# Nanobody replacements against sarcosine oxidase subunit gamma

The target is sarcosine oxidase subunit gamma from Alphaproteobacteria, possibly a single domain of it: MVERISAILKKNEKILNSKDECGIVFYENKNLILHQVSAWPDSLVSVGEKVSSELNLEMYPQPCKAVQSTDVAMLRIEPLKWWVLGSTINTMPIEKGSTLDISHSRTHIKITGDKTKIFLNRFLPIDFREHSFPVNTVASTTFHHVSVTIWRSKNYYEIFIPRAFASSLWELMLESASQFGYEIK

The starting binder is a nanobody, numbered sequentially along its chain: QVQLQESGGGSVQAGGSLRLSCVASGSSISTYRVDWYRQAPGKQRELVAGIKTMGGTFYGDFVKGRFTISRDNAKNTVYLQMDSLKPEDTAVYYCAAQRLFGPDLDGVYWGHGTQVTVSS

Modelled complex:
């Protein structure tokens, strides 16, 4: 079997809290397909429409939002940048913008469970309450001085960590998660 | 849980064609995105093509229109048609099935691979 090399070393672990509960579930997407799209300011609308149309999405996302289908997501991570998750995209004309395959530079972790919001607030200065962080909200923030991106998808909280820092941040995440109980799938 | 088996590999001269099949059992392939990957000895695995549950396709940059991925859910099979083959296409080809955005946390299911050898 052939897989990309993961920066995360611990696998298939389950730890219960003092009440025999498991409040958090982690899953690493080891087959990440992630492309960054950057648009020049004058081309933002045309680039957004071209990429969303190529992906068969009804619209491109507004700032701090994502648009998701069953197979692909388009995330607005910065005013002039999107991330495309789950598909490659065609080369952009240089006068309109650029594309970059960043699949190997990020670690992608999905997080779920009834203690997930409380757990994430141990590290991320974000208000995860429904009114402030509804489904398909995207934020760039810091985790222990490392820039990370977090997305609330339909079913999960999804975090993208620069590969170089993923192992150390993962250890911190598991240490904190043990008080809630966790499972790594 | 789905099990995958590739077939259709073999030896062919440059410029030739091969059609790979990825046959699924144990579960319907219709709910999975299915990708083809390849790996040559001593090299990293690279994406060749993928087909989404609703039929949309995508390809690795090196394909350049030479390969076509398709699915036949009634036969529980995904195909990779490879045309205009080059010696650098020589590799073991694997199919992989996964669900990226479902409510269940599924892993990636891999086939055992099929060898493709392209001689000049």

Every structure and outcome here reflects a computer prediction of the interface, not a laboratory measurement.

## The CDR1 and CDR3 contacts

The first candidate combines R33L in CDR1 with F101I in CDR3. Binder R33 hydrogen-bonds to the backbone of target G86, while F101 rests against target Q68, D71, V72, A73, L85 and W151 and bonds through its backbone to N155. The predicted affinity of the pair trails that of the starting design, which remains the incumbent. No reliable pose emerges. Losing either the hydrogen-bonding side chain or the broad aromatic ring could be responsible.

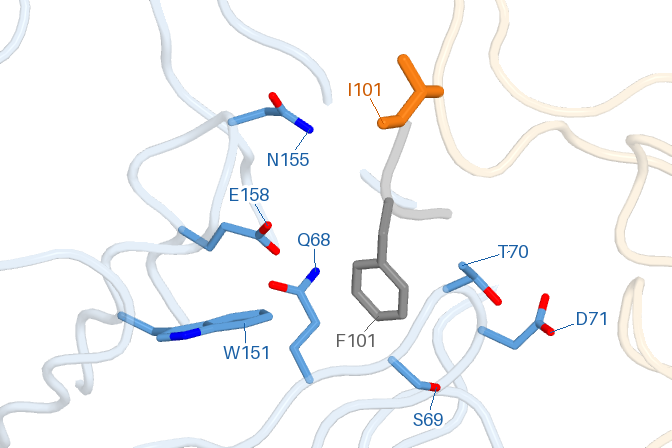
F101I, laid onto the earlier pose near target Q68, D71 and W151, with the old side chain gray, the new one orange and target residues blue. The close-ups each come from a single predicted structure, whose polar contacts are dashed; the description keeps to bonds found in a majority of the models.

L105I alters a CDR3 leucine lying against target V25, Y27, K110, Y156 and K185. With this replacement, the modelled complex weakens sharply, and the incumbent stays. The candidate has no dependable placement, and the contacts do not explain why so conservative a change costs so much in this sequence.

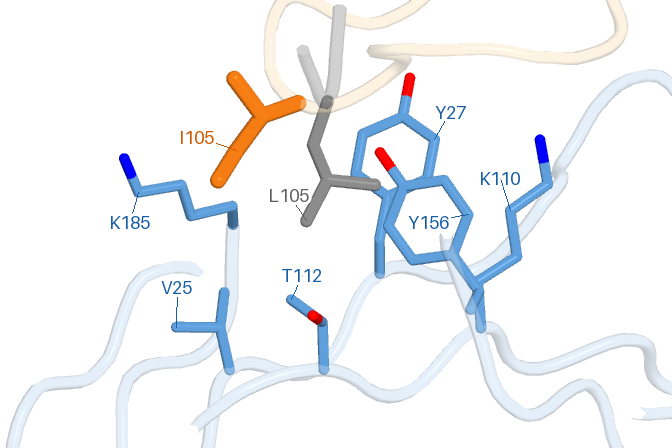
L105I near target V25, Y27, K110 and Y156.

## CDR2 and the end of CDR3

K52L in CDR2 comes with D106V in CDR3. Binder K52 touches target D71, and D106 makes a backbone hydrogen bond to target Y27. Per the model, the pair probably enhances recognition, and both are carried forward. L52 meets target D71 and V72, while V106 lies against Y27 and K185. Binder G102 and L105 gain backbone bonds to target N155 and Y156, respectively, although binder V108 loosens from target N31. Exchanging charges for nonpolar surface plausibly eases burial, but neither replacement can be credited alone.

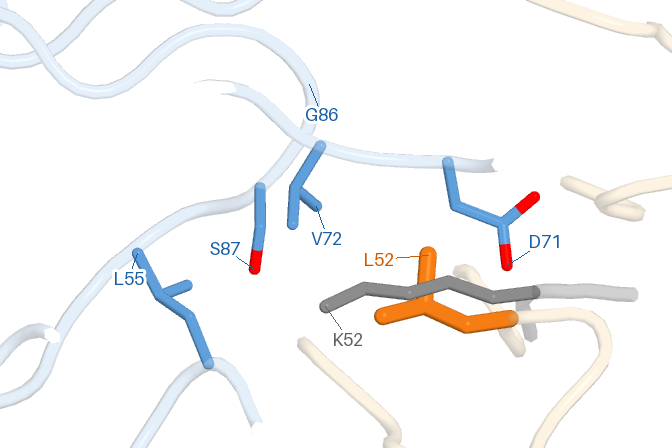
K52L near target D71, V72 and S87.

V108L lengthens a CDR3 residue that now only grazes target Y27 and N31. It appears to help predicted binding and joins the incumbent. L108 itself holds no stable target contact, but the pose shifts. Binder R33 trades the backbone of target G86 for that of N31, binder Y37 also bonds to N31, and L52 moves from target D71 to S87. The benefit seems to be indirect, arising from how the nanobody sits.

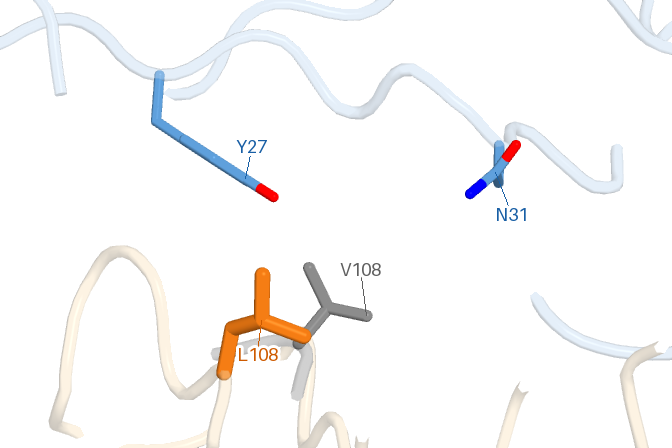
V108L near target Y27 and N31.

M54D replaces a CDR2 methionine that leans on target L55 and N56. This candidate greatly underperforms the incumbent in the prediction and is dropped. It finds no convincing pose. A short, charged aspartate probably cannot cover L55 as methionine does, and nearby target E54 and D71 may repel it.

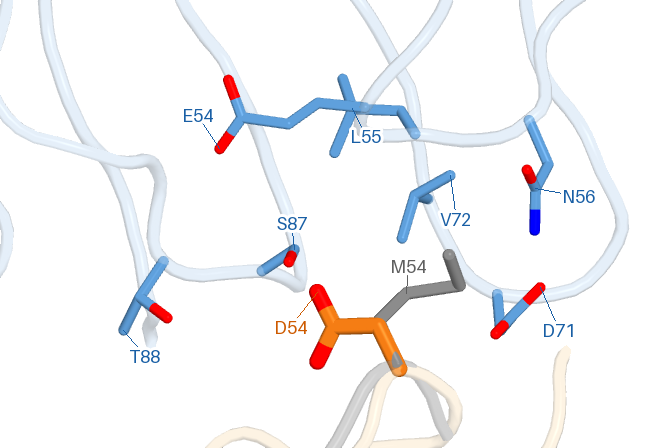
M54D, laid onto the earlier pose near target E54, L55, N56 and D71.

## The body of CDR3

F101L changes the ring that now contacts target T70, D71, V72, A73, L85 and W151. The computed affinity it confers falls below the incumbent's, so phenylalanine stays. Leucine keeps most of these neighbours but loses A73 and the backbone bond to target N155. Binder G102 and D104 also lose their backbone bonds to target Y156. The larger, flat ring likely both fills the site and steadies the adjoining loop.

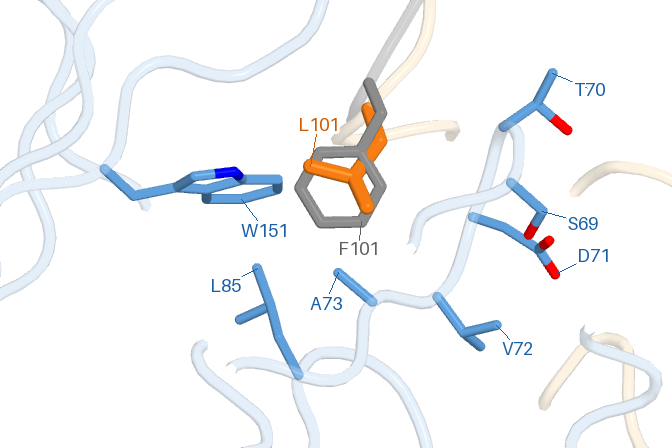
F101L near target V72, A73, L85 and W151.

The next candidate pairs Q98V with L105Y. Binder Q98 only brushes target Y27, whereas L105 nestles among target V25, Y27, K110, T112, Y156 and K185, with backbone bonds to K110 and Y156. Owing to these replacements, the predicted complex becomes much weaker, and neither is kept. No trustworthy pose results. Tyrosine may crowd the leucine's site, or the lost glutamine may matter; the pairing leaves this open.

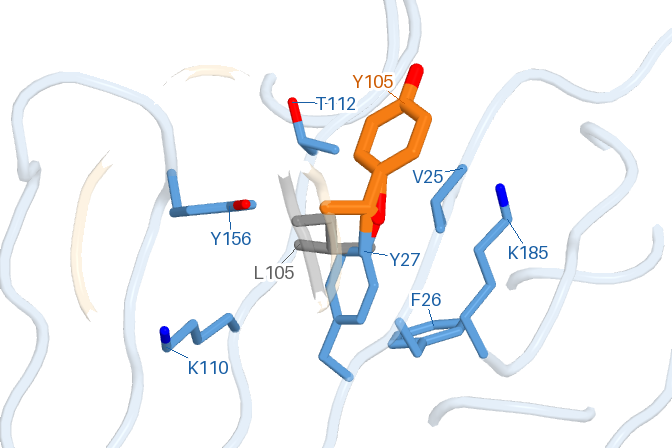
L105Y near target V25, Y27, K110 and Y156.

Q98W alone alters the same glutamine at the edge of target Y27. According to the model, it probably impairs recognition severely, leaving the incumbent in place. The binder cannot be positioned with confidence. Both replacements tried here remove a flexible amide, suggesting that a polar side chain suits the area near target N29 and N31. Tryptophan's bulk may add to the cost.

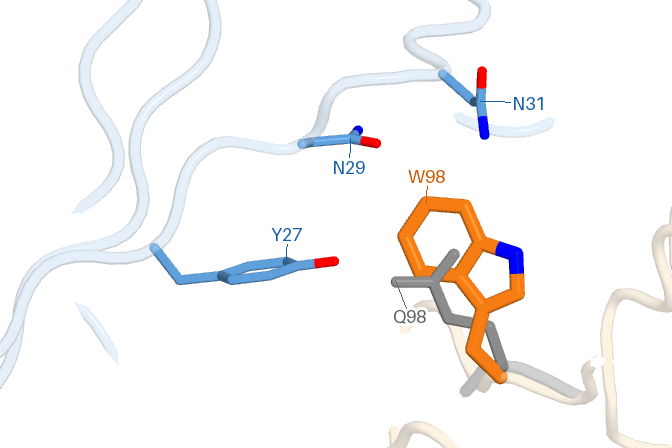
Q98W, laid onto the earlier pose near target Y27, N29 and N31.

L105I is now tried in a binder carrying L52, V106 and L108, where the leucine still occupies the site around target V25, Y27 and Y156. It seems to aid predicted binding and is adopted. Isoleucine retains most of the packing and the backbone bond to Y156, giving up target T112 and the bond to K110. Binder Q98 gains a hydrogen bond to target N31. Since the same replacement fared poorly earlier, its branched side chain probably suits the loop only as set by the intervening changes.

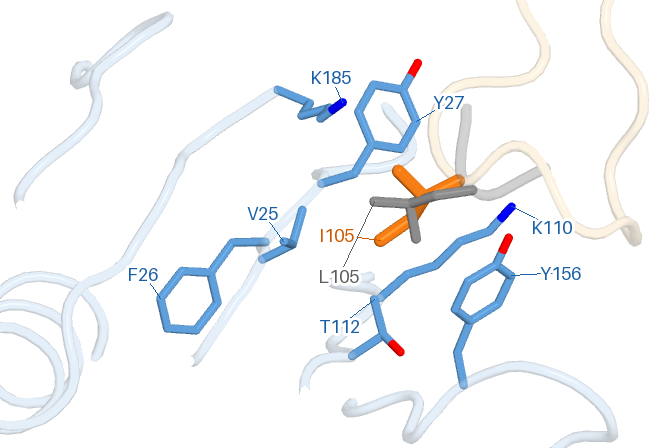
L105I near target V25, Y27, K110, T112 and Y156.

## The flanks and tip of CDR3

D35E in CDR1 accompanies L108F. Binder D35 has only marginal contact with target N31, as does L108 with target Y27. The set is predicted to underperform the incumbent by a wide margin and is discarded. E35 skims target I33 and F108 settles against N31, while binder L47 and T53 gain hydrogen bonds to target M1 and D71, respectively. However, binder Q98 loses its bond to N31. The ring may displace that interaction, though E35 could also contribute. Added contacts need not improve a design.

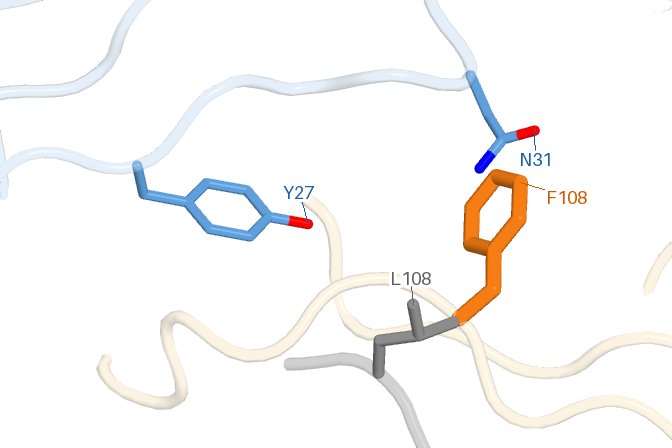
L108F near target Y27 and N31.

F101P puts proline in place of the ring lying against target T70 through A73, L85 and W151. Its modelled affinity lags far behind the incumbent's, and it is not retained. No credible pose is found. Like the other replacements here, proline removes aromatic surface, and its constrained backbone may also distort the loop.

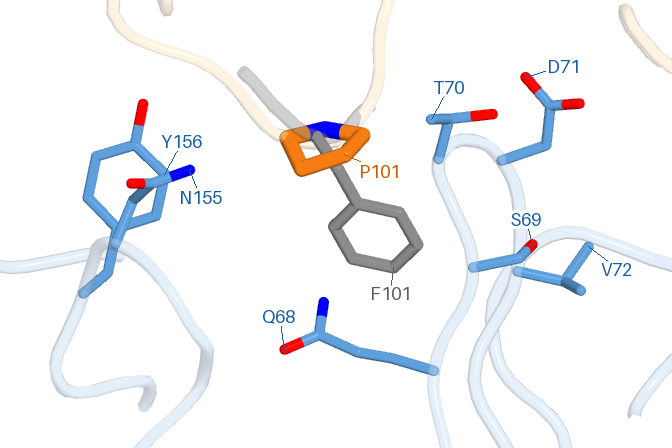
F101P near target T70, D71, V72 and N155.

R99W and P103V change CDR3 together. Binder R99 scarcely reaches target K110, and P103 bonds through its backbone to target Y156. With both, the computed complex weakens greatly, so the incumbent stands. The pose is unresolved. Valine may relax a turn that proline holds in shape, or tryptophan may be hard to accommodate.

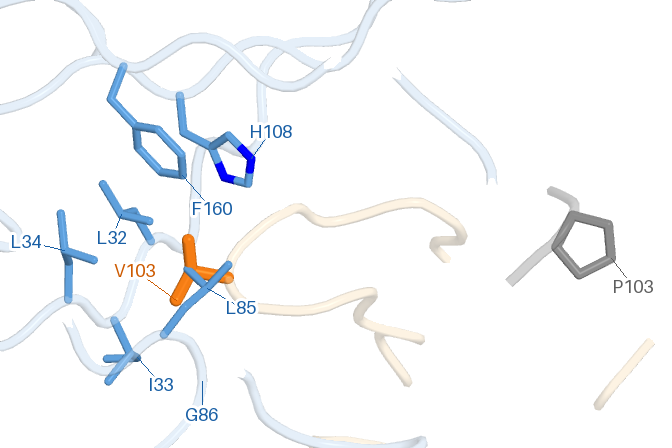
P103V, laid onto the earlier pose near target L34, L85 and H108.

## The CDR2 and CDR3 packing sites

L52Y replaces the CDR2 leucine now resting on target I33 and S87. In the model, it probably harms recognition substantially, and leucine is kept. Tyrosine contacts target D71, V72 and S87 and hydrogen-bonds to S87, but the pose moves. Binder T53 gains a backbone bond to D71, while R33 and Q98 lose their bonds to target N31 and M54 leaves target L55. The ring appears to fit only at the expense of contacts elsewhere.

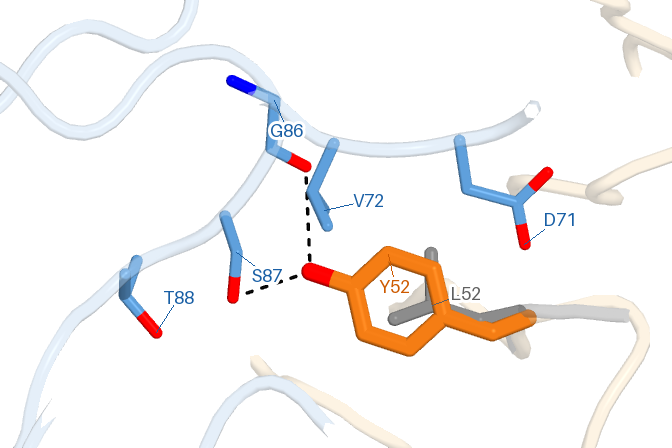
L52Y near target D71, V72 and S87, with the old binder laid onto the new pose.

L52F is paired with V106P. Binder L52 touches target I33 and S87, and V106 covers target Y27 and K185. The pair looks very damaging to predicted binding and is set aside. No firm pose appears. A poorly tolerated ring at 52 would agree with the tyrosine result, but proline could independently disturb CDR3.

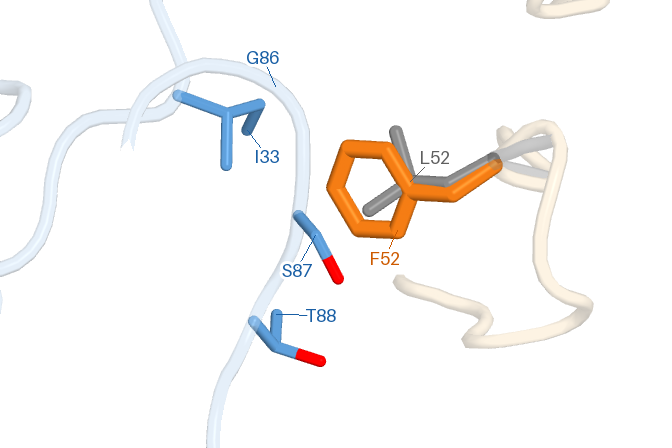
L52F, laid onto the earlier pose near target I33, G86 and S87.

F101L is combined with V106I. Binder F101 sits in the site that includes target L85 and W151, and V106 lies against target Y27 and K185. This set ranks far below the incumbent in predicted binding and is not adopted. Its placement is uncertain. F101L was unfavorable alone in an earlier background, so it likely contributes, while the effect of V106I remains unknown.

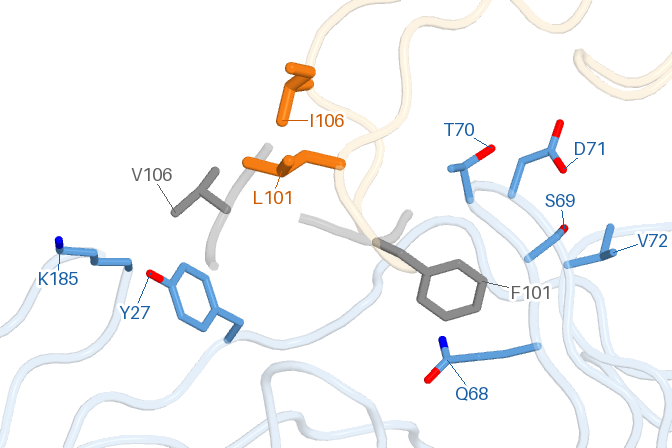
F101L and V106I near target D71, V72, Y27 and K185.

## The complete interface

The best design carries K52L, L105I, D106V and V108L. It is predicted to bind far better than the start, with moderate confidence in the modelled interface.

Its sequence is: QVQLQESGGGSVQAGGSLRLSCVASGSSISTYRVDWYRQAPGKQRELVAGILTMGGTFYGDFVKGRFTISRDNAKNTVYLQMDSLKPEDTAVYYCAAQRLFGPDIVGLYWGHGTQVTVSS

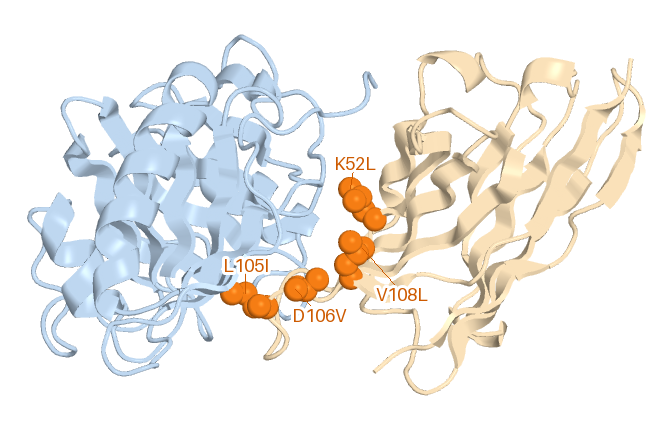
The whole final complex, with the target pale blue, the binder pale orange and the side chains that differ from the start as orange spheres.

The predictions favor a binder anchored by CDR3. Phenylalanine suits position 101, against target V72, A73, L85 and W151. Aliphatic residues suit 105 and 106, around target V25, Y27 and K185, with isoleucine preferred at 105 only in the later background. Binder G102, P103 and I105 supply backbone bonds to target Y156, and polar R33 and Q98 engage target N31. In CDR2, the predictions favor leucine at 52, beside target I33 and S87, and methionine at 54, over target L55. Leucine at 108 appears to help indirectly.

They disfavor losing the ring at 101, placing aspartate at 54, and introducing large aromatics at 52 or 98. Rings at 99, 105 and 108 and proline changes at 103 and 106 also warrant caution, although each was tried only alongside another replacement.